User: The target is Protein Syd, from Enterobacterales.

Target sequence: MEVTISQVLTELTRPYIAYWQQQTGDLPASDTFYSIPSPCIEYSKDDVVYWLPKPFPMPNEKLESVEKALDIHFYPNIHQFYTTQLAADMRVKFQEQQLDLIQVWNMTDFTRLQENLIGHLITQKRRRLTPTLFIASLDSEFEIISVDNITGQVILETLGQTTRSVLAGSLIEFLQQLTPIIKKQCD

Starting minibinder: SMTLEERIKELVKEVDALYDALENPEMSREEKLETWIKIYKVFSPALNRTNTSKSLGELIKENAALKVVKIQIMEKFGLTEEEVDKLIQ

Backbone model:
Amino acid sequence: MEVTISQVLTELTRPYIAYWQQQTGDLPASDTFYSIPSPCIEYSKDDVVYWLPKPFPMPNEKLESVEKALDIHFYPNIHQFYTTQLAADMRVKFQEQQLDLIQVWNMTDFTRLQENLIGHLITQKRRRLTPTLFIASLDSEFEIISVDNITGQVILETLGQTTRSVLAGSLIEFLQQLTPIIKKQCD
Amino acid sequence: SMTLEERIKELVKEVDALYDALENPEMSREEKLETWIKIYKVFSPALNRTNTSKSLGELIKENAALKVVKIQIMEKFGLTEEEVDKLIQ
Repeated sequence: MEVTISQVLTELTRPYIAYWQQQTGDLPASDTFYSIPSPCIEYSKDDVVYWLPKPFPMPNEKLESVEKALDIHFYPNIHQFYTTQLAADMRVKFQEQQLDLIQVWNMTDFTRLQENLIGHLITQKRRRLTPTLFIASLDSEFEIISVDNITGQVILETLGQTTRSVLAGSLIEFLQQLTPIIKKQCD
Repeated sequence: SMTLEERIKELVKEVDALYDALENPEMSREEKLETWIKIYKVFSPALNRTNTSKSLGELIKENAALKVVKIQIMEKFGLTEEEVDKLIQ
């Protein structure tokens, strides 16, 4: 039986919420998304939003508009990664590396994601690099984690450079190794 | 109003035309710089939206291409980040 990205995201996000409840007594919190409307918002307090994931409004939605515009075929796993749910970025750890896993906060954000992917892919094409599809950011302004569109591997790359380091053999393998983190500085 | 697909196609068309112009060997250094600034500004529809969003400047969904294009301008023209920031305002 094949495991789907949607199943892996559910199995990541549910424990993420439980971990927040156990550690803080409350829902996952974000000061980054404060004052930005989303169906995910349950309530706000002290310039922080407390959120829960919500189903993506169009459950069969894909990044097809980006694919058509660039005449490119995305590695299959990426569609569900961004269209399974609405959620805030999730602070997680892969081995020793902390990262923010990118999700879609609201439908305006979904439009911005697609525009950002187009810009990223055009820029790579013009630099004669093979396409990658970003999925996470690091604390360094220029370091991102992406899916290699040719191999399906999860890689670490630096914007503006050409070196790429493999972190995991697939997006499913990568996501299954993530554990939640809460920064104590949230309060 | 444009659909998302139409908006995406217009973005790709505009950006590709600017990159194609950079391949013109008769373009002066100054014209190349001006064209690179235009590429940055086309990718920066979020500049106007980001200017109204005070705590959100570090979101990855802010255009990754903006960061790469800025690096390319700095490298190709020997400019500092501060000098490029003045040009792209």

All structures and binding effects discussed here are computed, with none measured. What does p.Arg49Lys/p.Leu56Ile do in the first trial?

Model: Computed binding stays about level, so the starting design remains the parent. Both substitutions lie in a binder loop. Arg49 forms a salt bridge with target Glu115 but sits near the similarly charged target Arg112. Lysine gives up both interactions, which may cancel out. Ile56 only grazes target Asp100 and Ser137.

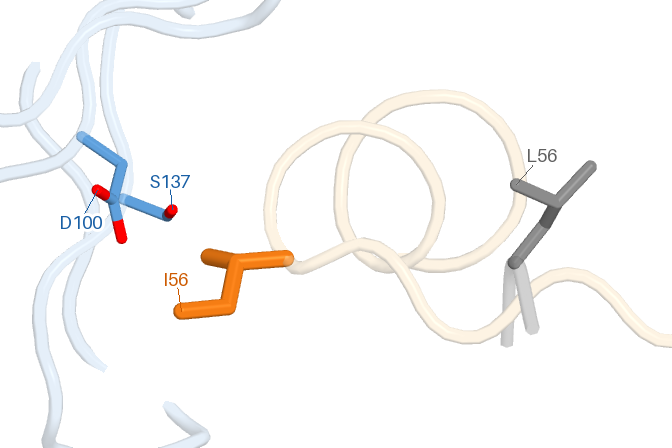
p.Leu56Ile near target Asp100 and Ser137, with the old binder overlaid on the new pose, the old side chain gray, the new one orange and target residues blue. Only one of the repeated predictions is pictured each time, with dashes for its possible hydrogen bonds; the text counts only contacts that most of the models share.

User: What about p.Phe43Ile/p.Thr50Arg/p.Ala65Gly?

Model: It ranks worse than the parent. Phe43 in binder helix 2 and Ala65 in helix 3 both rest against target Gly119. Isoleucine loses that contact, and glycine, which also tends to destabilize helices, keeps only a faint one. Arg50 adds positive charge beside target Arg112. Any of these could contribute.

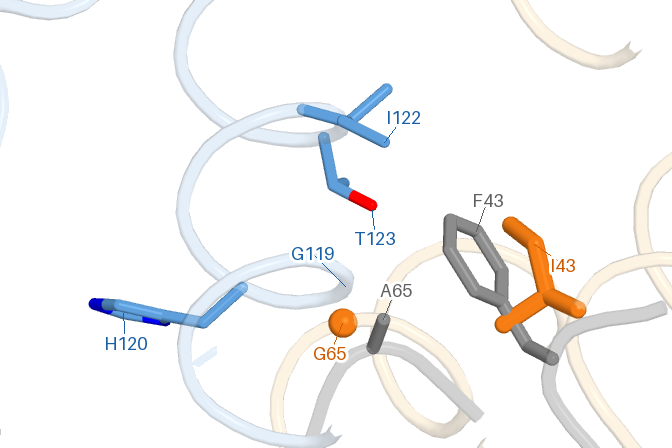
p.Ala65Gly and p.Phe43Ile with target Gly119, His120, Ile122 and Thr123.

User: How does p.Tyr19Arg/p.Leu56Phe fare?

Model: It is predicted to diminish binding. Tyr19, in binder helix 1, lies against target Ile122 and Arg126. Arginine loses the isoleucine contact and puts like charges together, a plausible cause, since Phe56 has no lasting target contact.

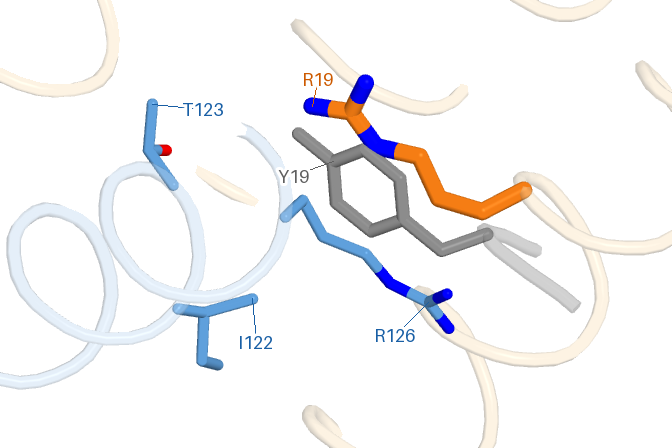
p.Tyr19Arg with target Ile122, Thr123 and Arg126.

User: And p.Lys61Arg/p.Val68Trp?

Model: Computed binding goes down. In the binder loop, Arg61 keeps lysine's salt bridge to target Asp109 and adds one to Asp89. However, Trp68 loses valine's contact with target Leu159, the pose shifts, and binder Gln72 leaves target Arg127. Tryptophan may be too bulky here, though the substitutions are not separated.

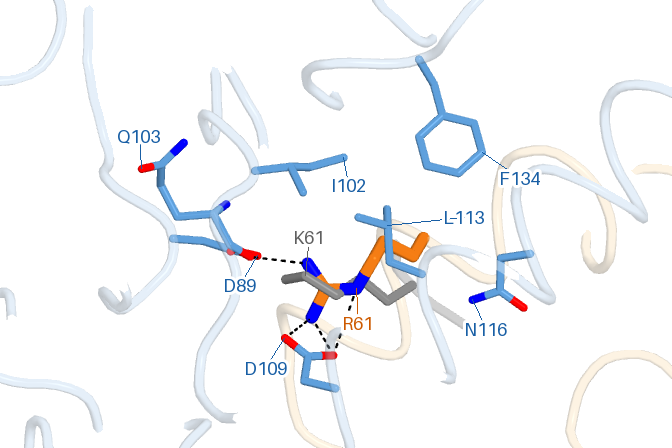
p.Lys61Arg among target Asp89, Ile102, Gln103, Asp109, Leu113, Asn116 and Phe134.

User: What happens with p.Ala65Gln/p.Lys67Tyr?

Model: There is a predicted loss. Gln65 gains a hydrogen bond to target Asn116. Tyr67 still lies against target Phe142 and Leu159 but lacks lysine's hydrogen bond to the Glu141 backbone, and binder Ile71 loses Phe142. These losses along helix 3 may outweigh the new bond.

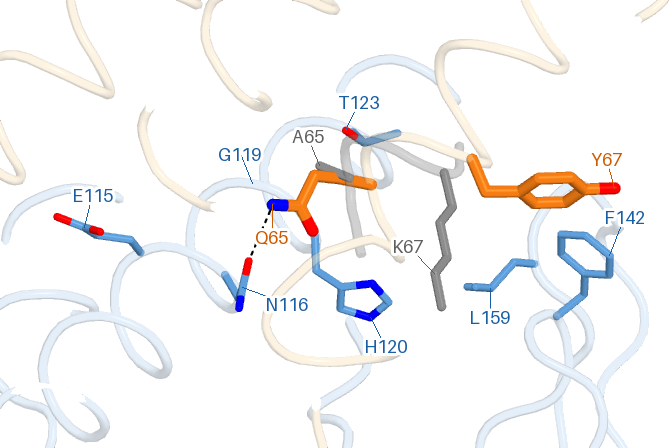
p.Ala65Gln and p.Lys67Tyr near target Asn116, Gly119, Phe142 and Leu159.

User: What does p.Leu11Ser/p.Lys61Met do?

Model: It ranks about the same. Binder Leu11 only brushes target Ile118, so serine has little to lose. Met61 drops the bonds to target Asp109 and the Gln103 backbone, but keeps Ile102 and adds Leu113 and Phe134. Hydrophobic packing apparently can stand in for charge here.

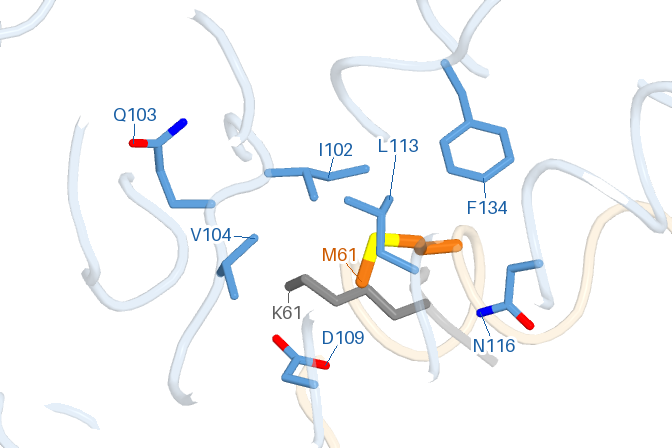
p.Lys61Met among target Ile102, Gln103, Asp109, Leu113 and Phe134.

User: How about p.Leu4Gln/p.Ile8Val?

Model: Computed binding hardly moves. Position 4 in binder helix 1 is marginal to the interface with either residue. Val8 loses isoleucine's contact with target Ser65 but retains Ala69 and Ile118, which seems sufficient to match the parent.

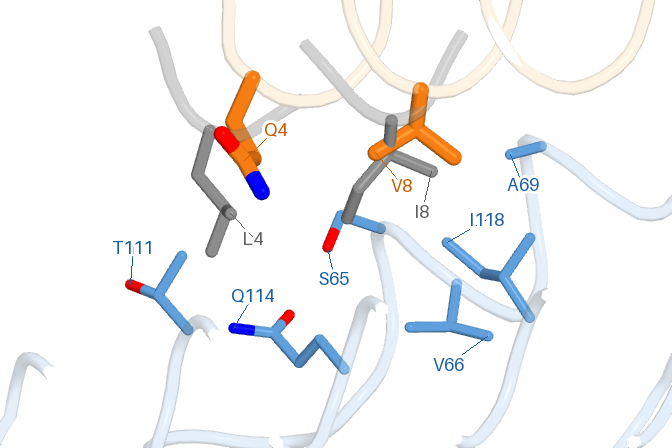
p.Ile8Val and p.Leu4Gln near target Ser65, Ala69, Thr111, Gln114 and Ile118.

User: What comes of p.Tyr19Phe/p.Ser55Pro/p.Ile60Gly?

Model: No real change is predicted. Phe19 preserves the packing against target Ile122 and Arg126, suggesting that the ring matters more than the hydroxyl. The binder loop gives up a glancing contact with target Thr32 and packing against Ser137, and binder Gln72 leaves target Arg127, without evident net cost.

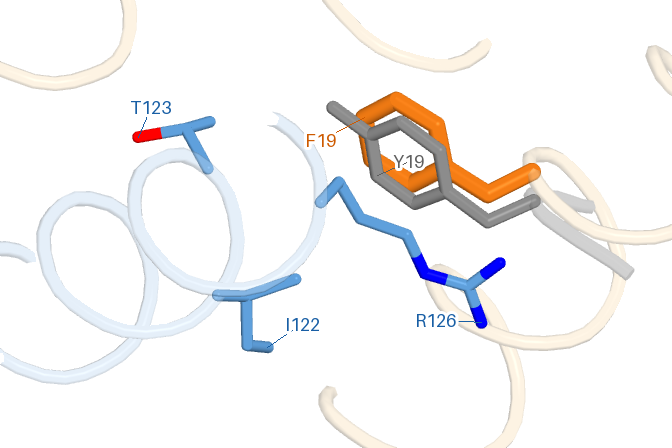
p.Tyr19Phe with target Ile122, Thr123 and Arg126.

User: And p.Lys67Glu/p.Val68Leu?

Model: This pair ranks worse. Glu67 loses lysine's hydrogen bond and packing, and brings negative charge close to target Glu141. Leu68 keeps target Thr123 and Leu159 but trades Arg127 for His120. The charge reversal is the likelier culprit, though it is not tested alone.

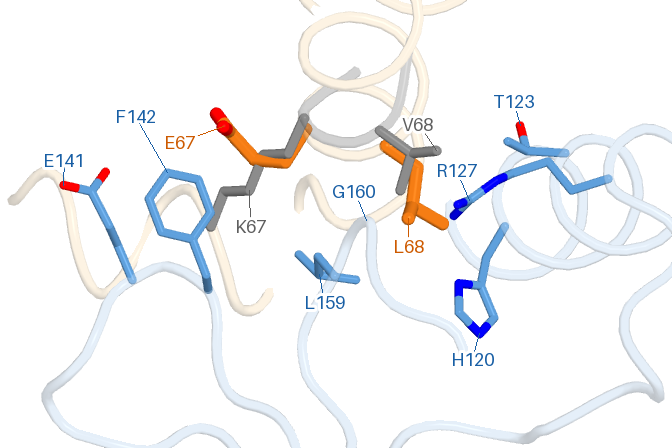
p.Val68Leu and p.Lys67Glu near target His120, Thr123, Arg127, Glu141 and Leu159.

User: What is the effect of p.Ala65Tyr/p.Ile71Met/p.Gln72Trp?

Model: Computed binding goes down. Tyr65 still meets target Gly119 and Trp72 adds Thr123, but Met71 only skims target Phe142 and Gly160, where isoleucine sits snugly. Binder Ala64 loses target Leu159, and binder Lys67 loses its hydrogen bond to target Glu141. The added bulk may unseat helix 3.

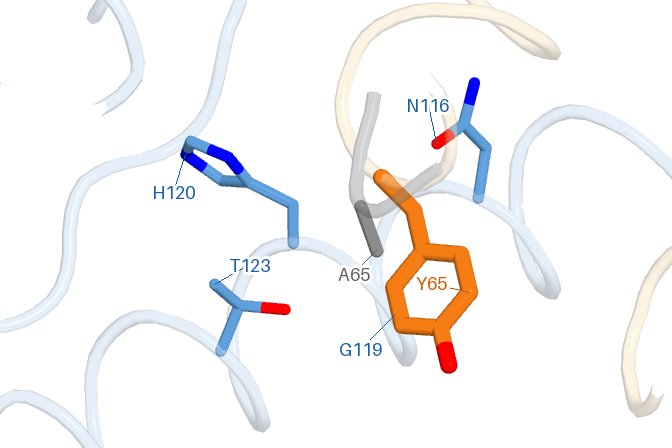
p.Ala65Tyr near target Asn116, Gly119, His120 and Thr123.

User: How does p.Asn63Leu/p.Lys67Tyr compare?

Model: It brings a predicted loss, despite new contacts elsewhere with target Phe134 and Asn116. Binder position 63 only brushes target Asn116 either way. Tyr67 again lacks the bond to target Glu141, and binder Ile71 again loses target Phe142. The repetition points toward the tyrosine.

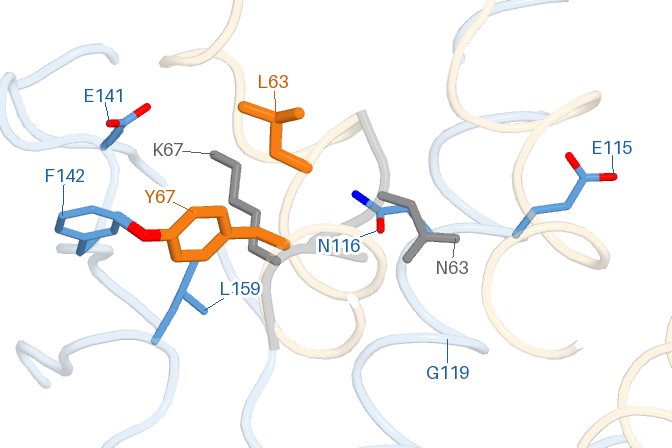
p.Lys67Tyr and p.Asn63Leu near target Asn116, Glu141, Phe142 and Leu159.

User: What about p.Gly57Leu/p.Leu59Phe?

Model: It is predicted to boost binding and becomes the parent. Gly57 has no steady contact, whereas leucine reaches from the binder loop to target Ile102 and Asp109. Neighbouring Leu56 now meets target Asp89 and Asp100. Phe59 loses leucine's contact with target Phe33, so the packing around position 57 is the more plausible source of the gain.

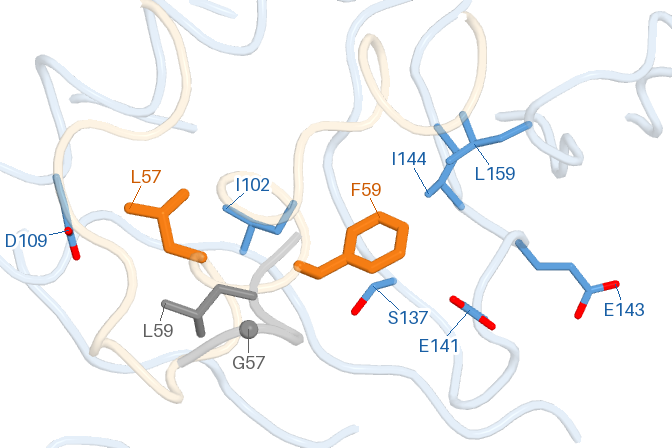
p.Gly57Leu and p.Leu59Phe near target Ile102, Asp109, Ser137 and Leu159, with the old binder overlaid on the new pose.

User: What does p.Ala46His/p.Ile71Tyr do?

Model: It ranks worse than the new parent. Binder position 46 hardly reaches target Glu115 with either residue. Tyr71 keeps target Gly160 but loses Phe142, suggesting that compact, branched isoleucine fits this spot better.

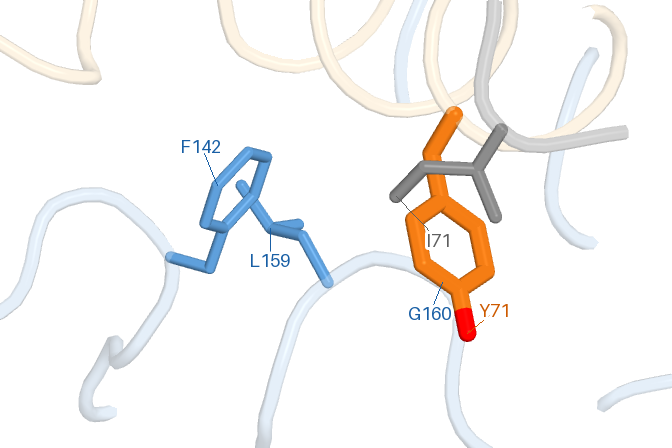
p.Ile71Tyr with target Phe142, Leu159 and Gly160.

User: And p.Leu57Tyr/p.Ala65Arg/p.Gln72Leu?

Model: The predicted loss is large. In the parent, these positions contact target Ile102 and Asp109, Gly119, and Arg127, respectively. The variant has no reliable modelled pose, so its contacts cannot explain the result. Crowding at 57 or 65 is only a guess.

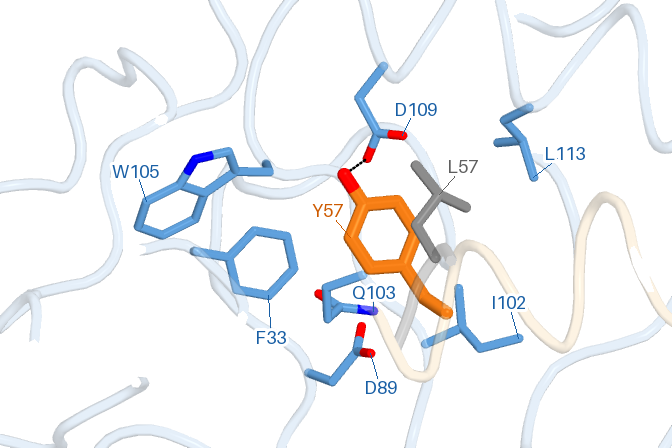
p.Leu57Tyr near target Phe33, Asp89, Ile102, Trp105 and Asp109.

User: How does p.Arg7Lys/p.Leu11Ile/p.Arg49Lys turn out?

Model: Computed binding goes down. Binder Lys7 keeps arginine's salt bridge to target Glu115, Lys49 loses its own, and Ile11 loses a faint contact with target Ile118. Similar losses at 49 and 11 are tolerated in earlier trials, so the contacts do not clearly explain this one.

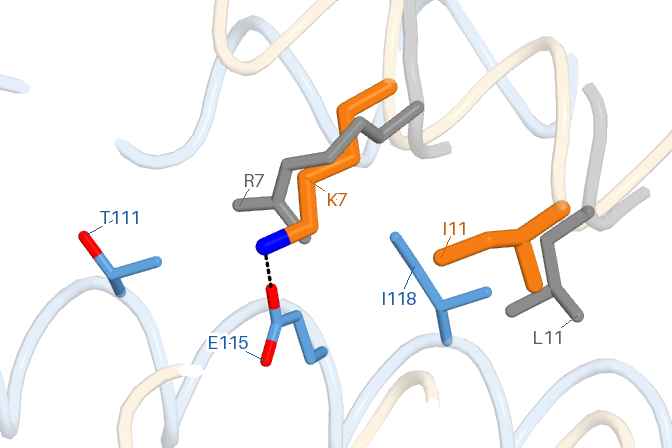
p.Arg7Lys and p.Leu11Ile near target Thr111, Glu115 and Ile118.

User: What happens with p.Ile8Phe/p.Leu11Val/p.Phe59Gln?

Model: Computed binding goes up, making this the parent. Ile8 touches target Ala69 and Ile118, while the broader Phe8 spans Ser65, Val66, Gln114, Glu115 and Ile118. Binder Val12 also picks up target Ala69 and Ile118, although binder Leu56 leaves target Asp89 and Asp100. Val11 and Gln59 make only light contacts, so the ring probably contributes most by filling space between target helices, but no variant isolates it.

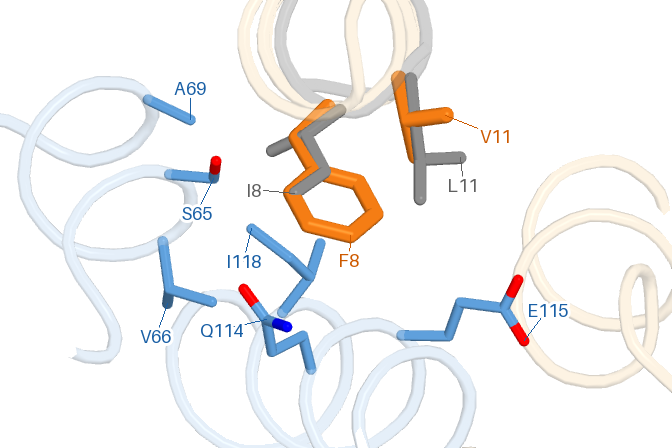
p.Ile8Phe and p.Leu11Val with target Ser65, Val66, Ala69, Gln114, Glu115 and Ile118.

User: What about p.Leu22Ala/p.Leu47Ala?

Model: It ranks about level, and the parent stays. Binder position 22 has no steady target contact. Ala47 loses leucine's packing against target Gly119, and binder Thr50 loses contacts with target Thr111, Arg112 and Glu115. Binder Phe43 gains target Thr123, which may partly compensate.

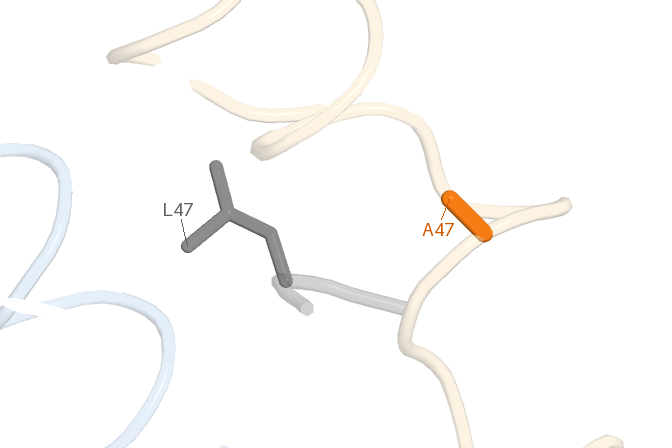
p.Leu47Ala, with the old binder overlaid on the new pose and no target residue near enough to draw.

User: And p.Ala21Ile/p.Asn51Asp?

Model: Predicted binding is essentially unchanged, so neither substitution is kept. Neither binder position holds a target contact before or after, which probably explains the tolerance. The few contact shifts elsewhere, including binder Thr52 leaving target Thr108, have no evident net effect.

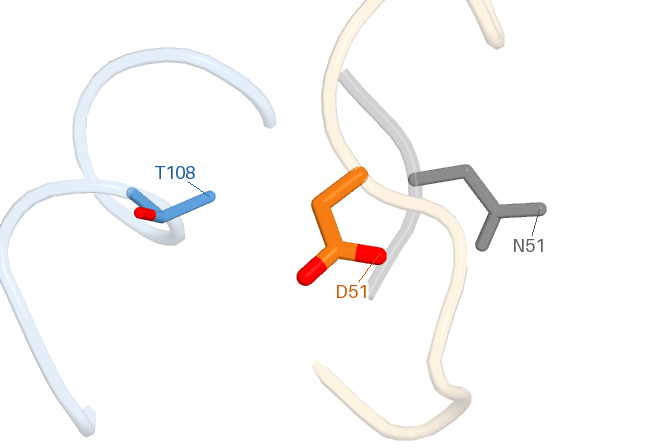
p.Asn51Asp near target Thr108.

User: Which design is best overall, and what does this target want?

Model: The best carries p.Ile8Phe/p.Leu11Val/p.Gly57Leu/p.Leu59Gln. It ranks far better than the start, and its interface is predicted with confidence.

Final sequence: SMTLEERFKEVVKEVDALYDALENPEMSREEKLETWIKIYKVFSPALNRTNTSKSLLEQIKENAALKVVKIQIMEKFGLTEEEVDKLIQ

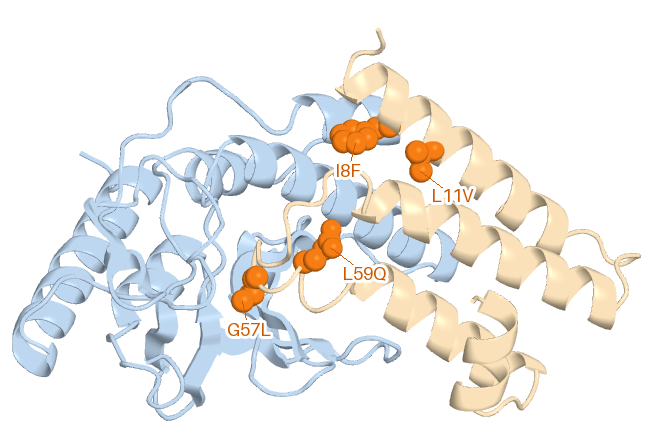
The whole final complex, with the target pale blue, the binder pale orange and side chains that differ from the start as orange spheres.

The predictions favor extending hydrophobic packing while preserving complementary charges. Binder helix 1 suits an aromatic residue at 8, with Val12 beside it covering target Ala69, Leu70, Ile118 and Ile122. Tyrosine or phenylalanine at 19 lies against target Arg126, which also pairs with binder Asp16, Asp20 and Glu23. Binder Arg7 pairs with target Glu115, and binder Phe43 covers target Gly119 and Ile122.

In the binder loop, the predictions favor leucine at 57, which ends up against target Asp89, Asp100 and Ile102. Position 61 tolerates methionine in the starting design.

In helix 3, they favor the original residues: small Ala65 against target Gly119, Lys67 bonding to target Glu141, and branched Val68 and Ile71 against target Leu159 and Phe142, respectively. Since substitutions always come in groups, these preferences are inferences. The predictions argue against positive charge facing target Arg126, negative charge facing target Glu141, and bulky replacements along the contact face of helix 3.